A minibinder against a Lysobacter tetratricopeptide repeat protein

The starting design was a helical minibinder of 67 residues: SAESAAERFARESFGSPEAEKLYYRLREILGMDDDEIEQMFEVMAAYNPVTSVEDLEKIVERRAELQ

Its target was a tetratricopeptide repeat protein from Lysobacter, or possibly one domain of it: MTNYYLRQQLDSAIEEINSGSCSVAKGILEPLIRLLVPEAIYLYSTFSVADSESDADFEMRSVSLLNDAAMLGYAPAMYALGTHYESGDVIDRDMNRAEILFSSAAAQGHMRSKFRYGLILLDDQRENSRDKAKSLIREAAEGGVEDAADFLKELEQ

The predicted pose of the binder on its target:
């Protein structure tokens, strides 16, 4: 399987998800999930085929898939799982795990994760972390994260 | 016996006995052939190494259940 073919299949699945053709998207993703393609695992975490599972079962499957994709090094999955640990809505809140996930995704260049990690460092009031937090938030703002740019404007006032 | 392309790719991707163990688990649990295993390890090489054979075995078992 070539990287070009893989990208085409993932793009096709994304198009089907966006059009609401979730059964078709699942069918495209299943062979890729079997091969442990992290983006395919992540994409299947984002939707459910109508009437195939309860909302509670979907939430559990989604978190489990995010954990697998994050373990396989996929930064968007690290970010999404980090937000679950930050909120505690589906799984028990755990800010230590959220920080680890955001910092790992940030190290790969994930801009929203740079912002979230920077906010954690700044809010924790660790003096050694203040300059690092500001640098991360600035990088996120320069990378197009609007919330990071807005935050910097307020901080400068 | 002679090392298959999939076995060589697994060793190069993980660099350890853990890669050999994972290869045999993929064959046993998912019934993968050497071409499928080679494709999987090519994907893994592109996305960075995972942390343990145990974690990969759990992922593999869950993916089999989802099919």

All structures and outcomes were computed by prediction, and none was measured.

The binder rested mainly on its third and fourth helices. From helix 3, Q39, M40, V43 and Y47 covered the target's nonpolar stretch from L35 to P38, while M44 met target L72. From helix 4, I59 lay against target L36, D68, M71 and L72. Salt bridges flanked this patch, joining binder E36 to target R34, and binder R62 and R63 to target D68. Each mutant was made from, and compared with, the best design so far, called the template.

1. Predicted binding was preserved under V50L. Neither valine nor the larger leucine made a lasting target contact from this loop position, and the template was unchanged.

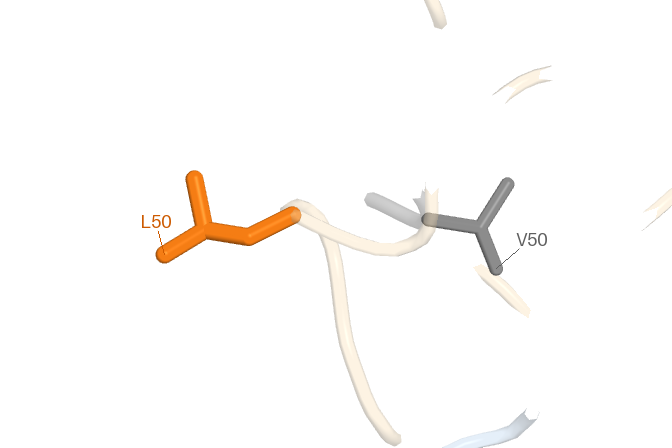
V50L is shown with the old binder overlaid on the new pose, the old side chain gray and the new orange; target residues, blue in other close-ups, are too distant to appear. Dashes in these pictures mark polar contacts in a single prediction; only those that persist from model to model count as bonds in the text.

2. V43I left modelled target engagement comparable to the template's. Isoleucine in helix 3 kept the contact with target V37 and reached target L6, but binder M32 lost target L35. The added contact brought no net advantage, and the replacement was not kept.

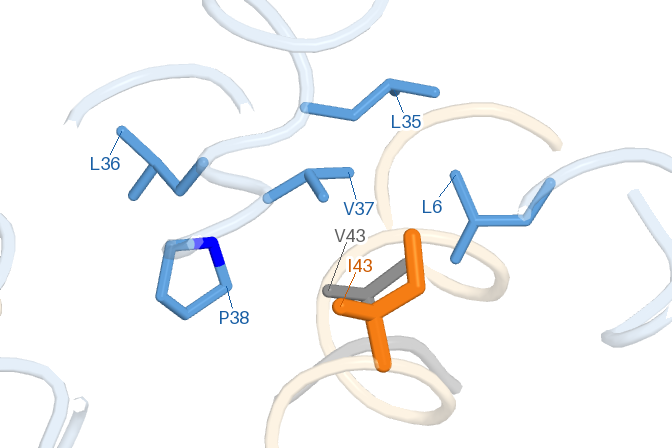
V43I is shown with target L6 and L35 through P38.

3. In the model, E36D/I59E made the binder worse. No reliable pose emerged, so the new contacts were unknown. Aspartate shortened the partner of target R34, and glutamate put a charge where I59 had met leucines and the acidic D68 of the target. Either could have been responsible.

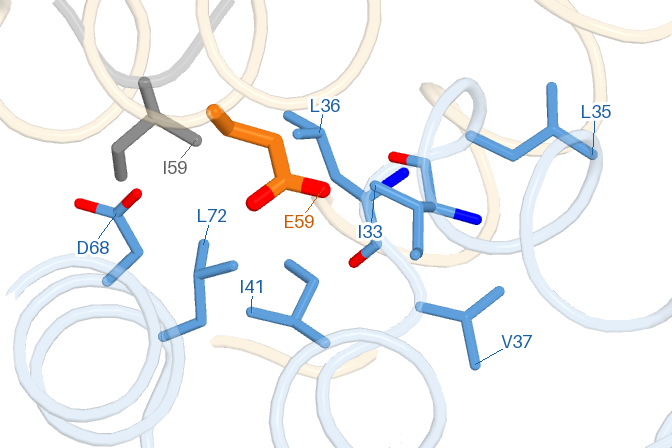
I59E is overlaid on the earlier pose, near target L36, D68 and L72.

4. Binding was predicted to hold steady with Q39M. Methionine retained the helix 3 contact with target L35 and added target M1, while binder R63 exchanged its salt bridge for a hydrogen bond to the backbone of target I33. The template stood.

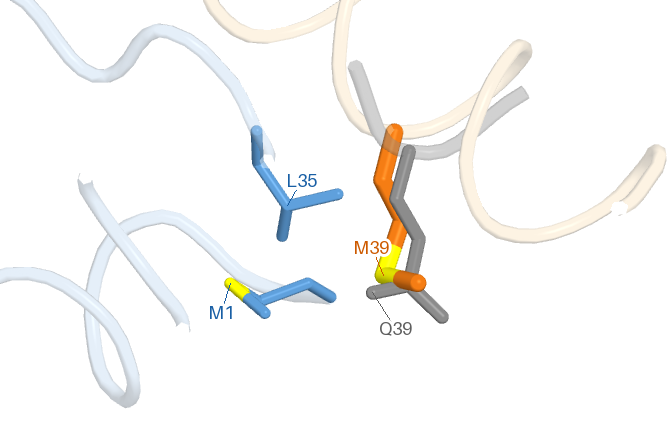
Q39M is shown beside target M1 and L35.

5. M32F/M40R reduced computed engagement, and the mutant could not be placed with confidence. In the template, loop residue M32 had touched target R34 and L35, and M40 had rested on target L35 and L36. Burying arginine against leucines was plausibly costly, although this pair alone could not assign the loss.

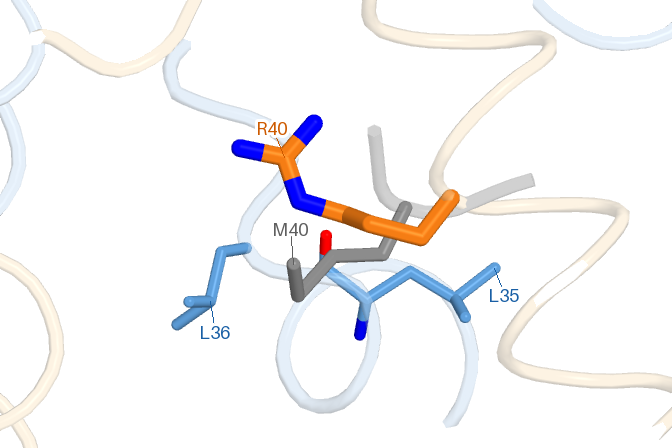
M40R is shown with target L35 and L36.

6. T51L/V60L appeared to make a better binder in the model, and became the template. Loop residue 51, previously without a stable partner, now lay on target M71. In helix 4, L60 settled against target L36, which valine had only grazed, and binder P49 gained target L72. Both leucines seemed to extend the hydrophobic interface, but their contributions were not separated.

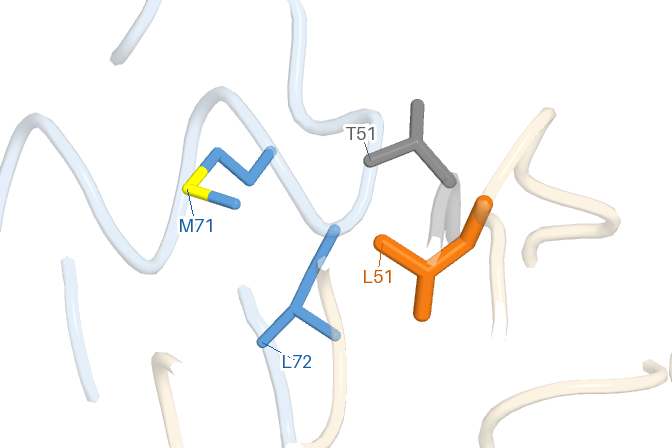
T51L is shown near target M71 and L72.

7. Predicted binding improved under Q39I, which was carried forward. Glutamine had touched target M1 in this template, whereas isoleucine met target T2 and L35. A branched nonpolar side chain may have fitted this edge better than a flexible one, though the neutral result with methionine came from an earlier template.

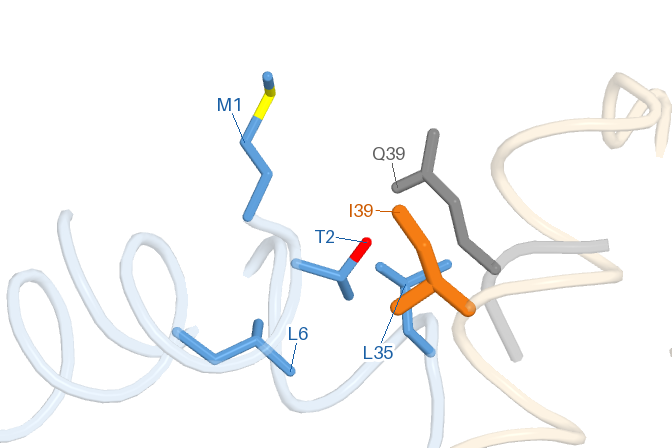
Q39I is shown among target M1, T2, L6 and L35.

8. M32L/I59A sharply reduced modelled engagement and left no dependable pose. Alanine removed most of the side chain that had spanned target L36, D68, M71 and L72, probably leaving a central gap. Disturbing the contact of binder M32 with target R34 may also have mattered.

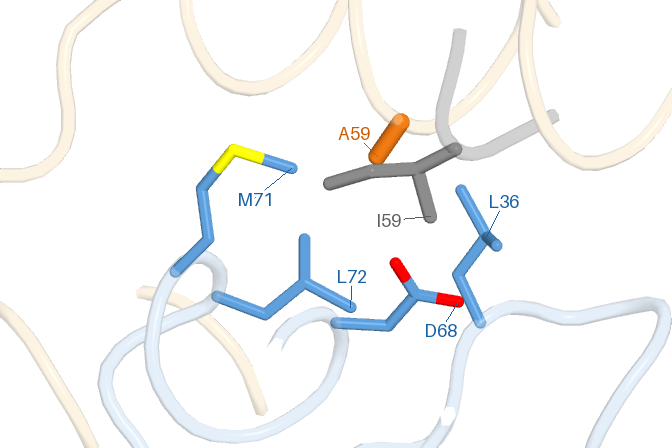
I59A is shown with target L36, D68, M71 and L72.

9. With M40I/I59V, the model indicated a far poorer binder. I40 still met target L35 and L36, but V59 no longer reached L36, and binder R63 lost a hydrogen bond to target S64. Loop contacts around target M71 and L72 shifted too. Both replacements were hydrophobic, which suggested that length and shape mattered here as well.

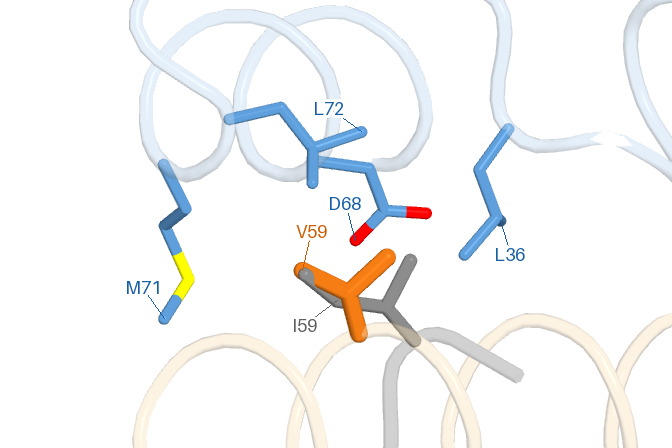
I59V is shown with target L36, D68, M71 and L72.

10. Predicted binding was impaired by I39A. Where isoleucine had rested on target T2 and L35, alanine only brushed target M1 and L35. A methyl group was apparently too small to cover this edge.

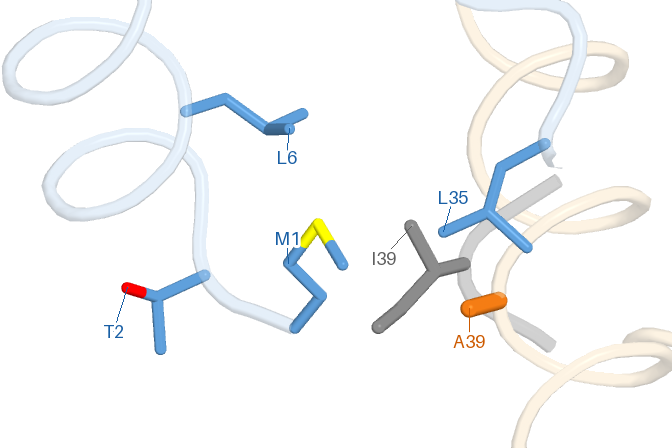
I39A is shown among target M1, T2, L6 and L35.

11. M32H lowered computed engagement greatly. Methionine had lain against target R34, but histidine found no consistent partner. The polar ring was probably a poor match for the hydrocarbon stem of that arginine and the leucine next to it.

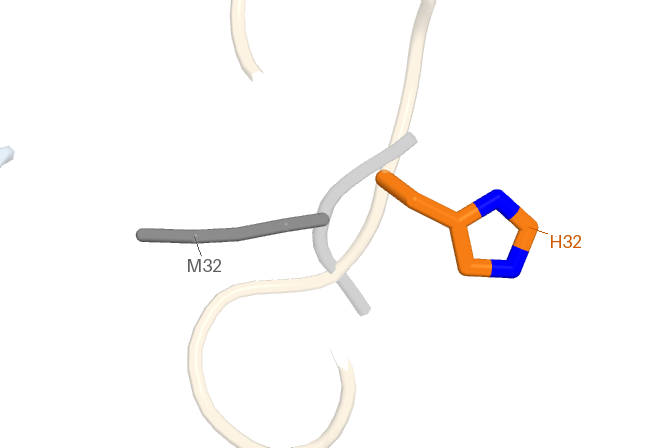
M32H is shown with the old binder overlaid on the new pose and no target residue close enough to draw.

12. In the model, E42R/R62K left the binder much worse, with its placement uncertain. E42 in helix 3 had scarcely met target T2, whereas R62 had paired with target D68. Lysine keeps the charge but lacks arginine's forked hydrogen-bonding group, a possible cause that could not be separated from the charge reversal at 42.

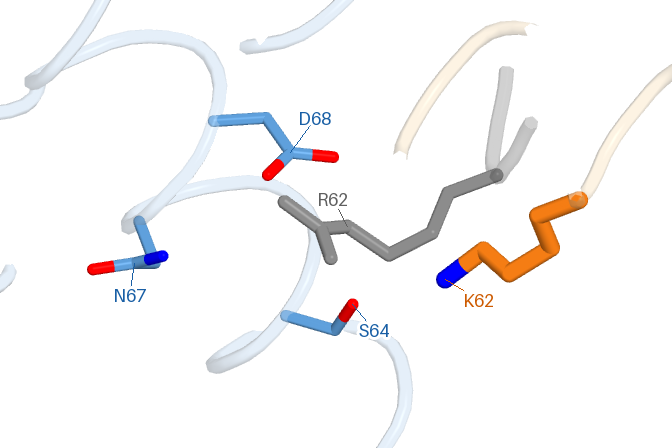
R62K is overlaid on the earlier pose, near target S64, N67 and D68.

13. Binding was predicted to suffer severely under I59E/A64K, and no trustworthy pose was found. Loop residue A64 had only skimmed target R34. As in mutant 3, a carboxylate among the target's nonpolar residues and beside its D68 was a likely liability, though again it was not isolated.

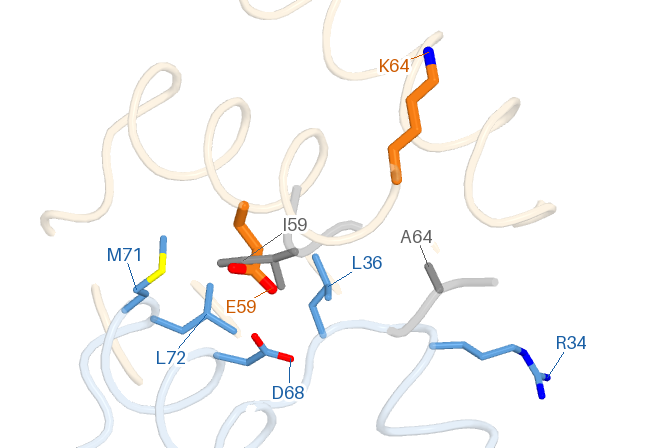
I59E/A64K is shown with target R34, L36, D68, M71 and L72.

14. Y47S/P49S cut modelled engagement steeply. The helix 3 tyrosine had covered target P38, G73 and Y74, and the loop proline had touched target L72. S47 and S49 hydrogen-bonded to the target backbone at L72 and M71 respectively, with S49 still against L72, and binder N48 bonded to target Q108. These polar contacts apparently could not repay the loss of aromatic surface, proline rigidity, or both.

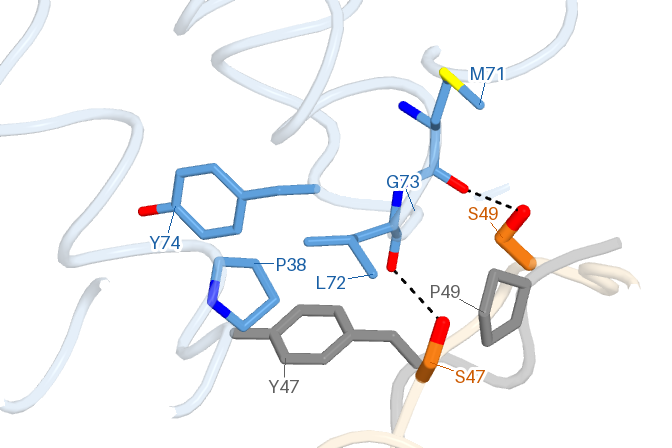
Y47S/P49S is shown with target P38 and M71 through Y74.

15. M32F gave a better binder in the model and entered the template. Phenylalanine touched target R34 and L35, where methionine had by then touched only R34. The broad nonpolar ring seemed to outweigh contacts lost by binder I39, V43 and L51. This result also pointed to M40R as the likely fault in mutant 5, although the template had since changed.

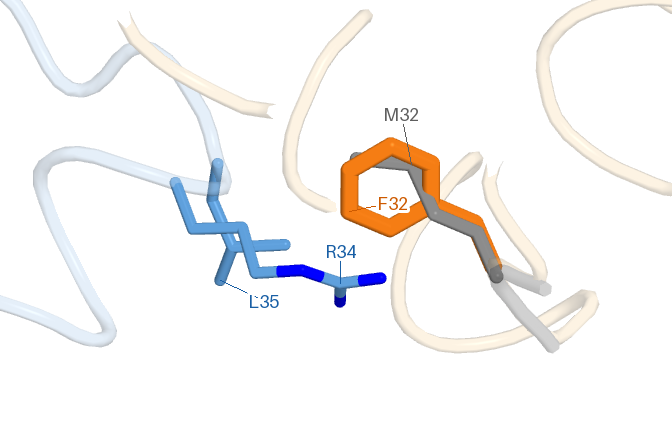
M32F is shown beside target R34 and L35.

16. Predicted binding improved with P17E, which was retained. Neither residue held a target contact from helix 2, although binder L51 regained target M71. Glutamate may have suited the helix better, but the contacts did not explain the gain.

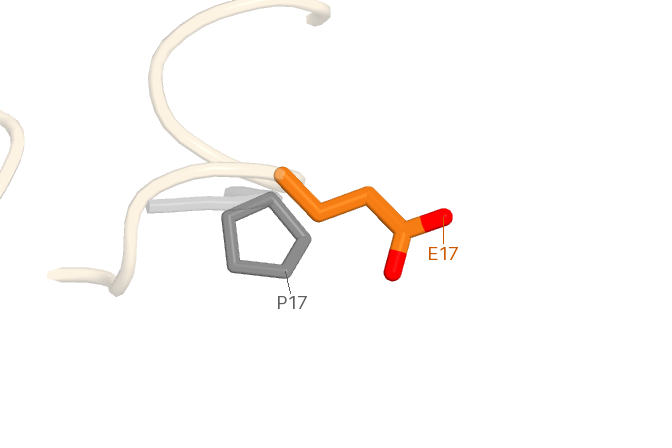
P17E is shown with no target residue close enough to draw.

17. M44S brought computed engagement far below the template's. Methionine had only lightly touched target L36 and L72, and serine grazed L72 alone, while binder N48 replaced P49 against that leucine. Such small changes hardly explained the loss; methionine may also have supported the binder's own packing.

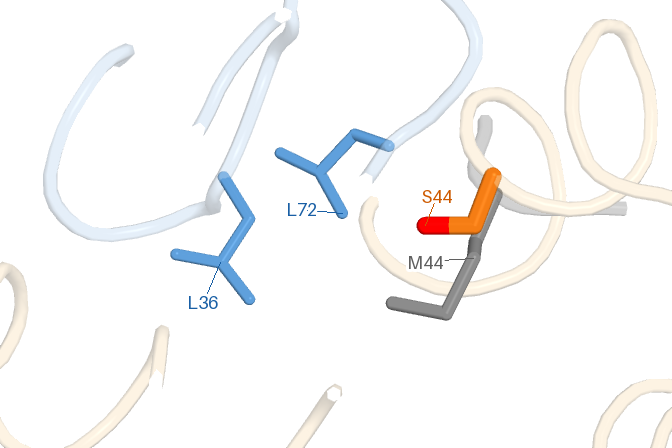
M44S is shown near target L36 and L72.

18. In the model, E36W/M44E made a much worse binder, without a reliable pose. Tryptophan could not preserve the salt bridge to target R34, and glutamate introduced charge where M44 had bordered target L36 and L72. Either helix 3 replacement could have done the damage.

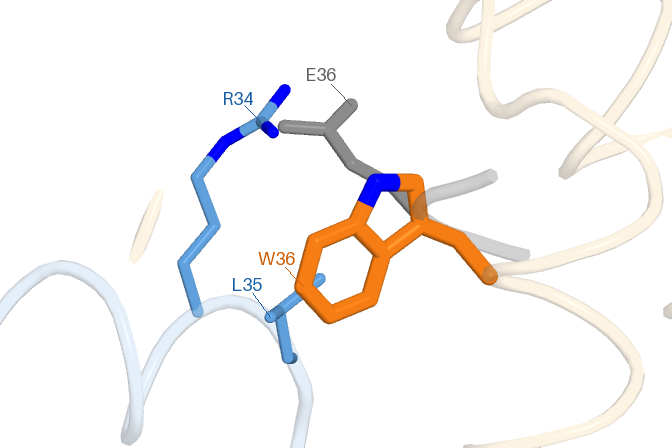
E36W is overlaid on the earlier pose, beside target R34 and L35.

19. Predicted binding was heavily impaired under I39S/M44H. S39 traded packing against target T2 for a hydrogen bond to the backbone of target M1. H44 met target L36 and L72 more fully than methionine had, but binder Y47, P49 and R63 lost packing. Polar groups plausibly suited one or both sites poorly.

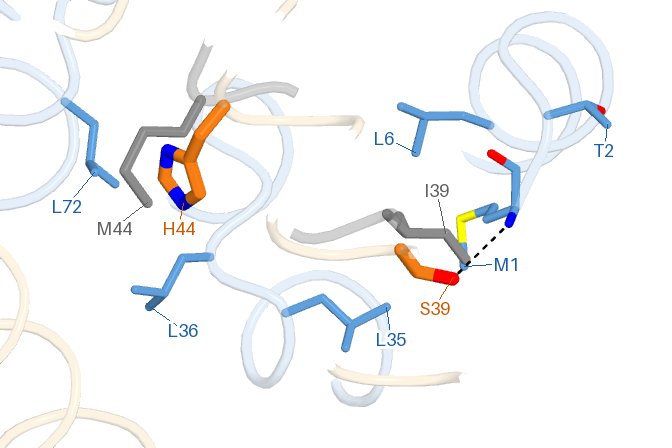
I39S/M44H is shown with target M1, T2, L6, L35, L36 and L72.

The best design was mutant 16, which carried P17E/M32F/Q39I/T51L/V60L and was predicted to bind far better than the start, through a confidently modelled interface. Its sequence was: SAESAAERFARESFGSEEAEKLYYRLREILGFDDDEIEIMFEVMAAYNPVLSVEDLEKILERRAELQ

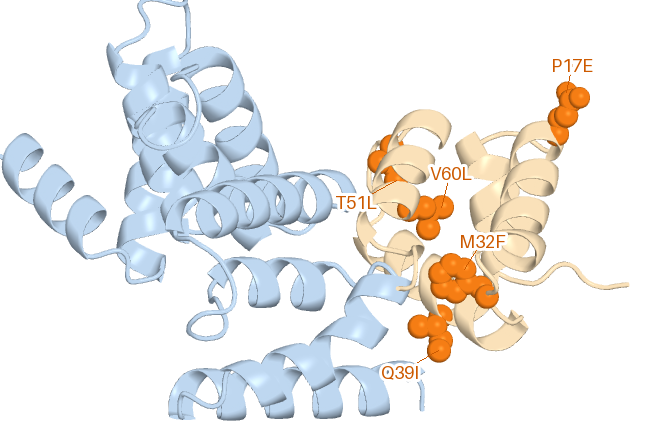
The final complex is shown with the target pale blue, the binder pale orange and the side chains that differ from the start as orange spheres.

For this target, the predictions favored close hydrophobic cover of its L35, L36, M71 and L72. On the binder, M40 and I59 formed the center, and leucines at 51 and 60 together extended it. The edges favored phenylalanine at 32, isoleucine at 39, and Y47 with P49, while 44 fared best as methionine despite its light contact. The favored designs also kept an acid at 36 for target R34, arginines at 62 and 63 for target D68, and a backbone hydrogen bond from L30 to target R34. Away from the interface, glutamate at 17 helped for no clear reason.

The predictions disfavored small side chains at binder positions 39 and 44, and histidine at 32. On the weaker evidence of paired replacements, they also argued against charge at 40, 44 or 59, shortening I59, altering the salt-bridging residues, and trading broad nonpolar packing for serine hydrogen bonds.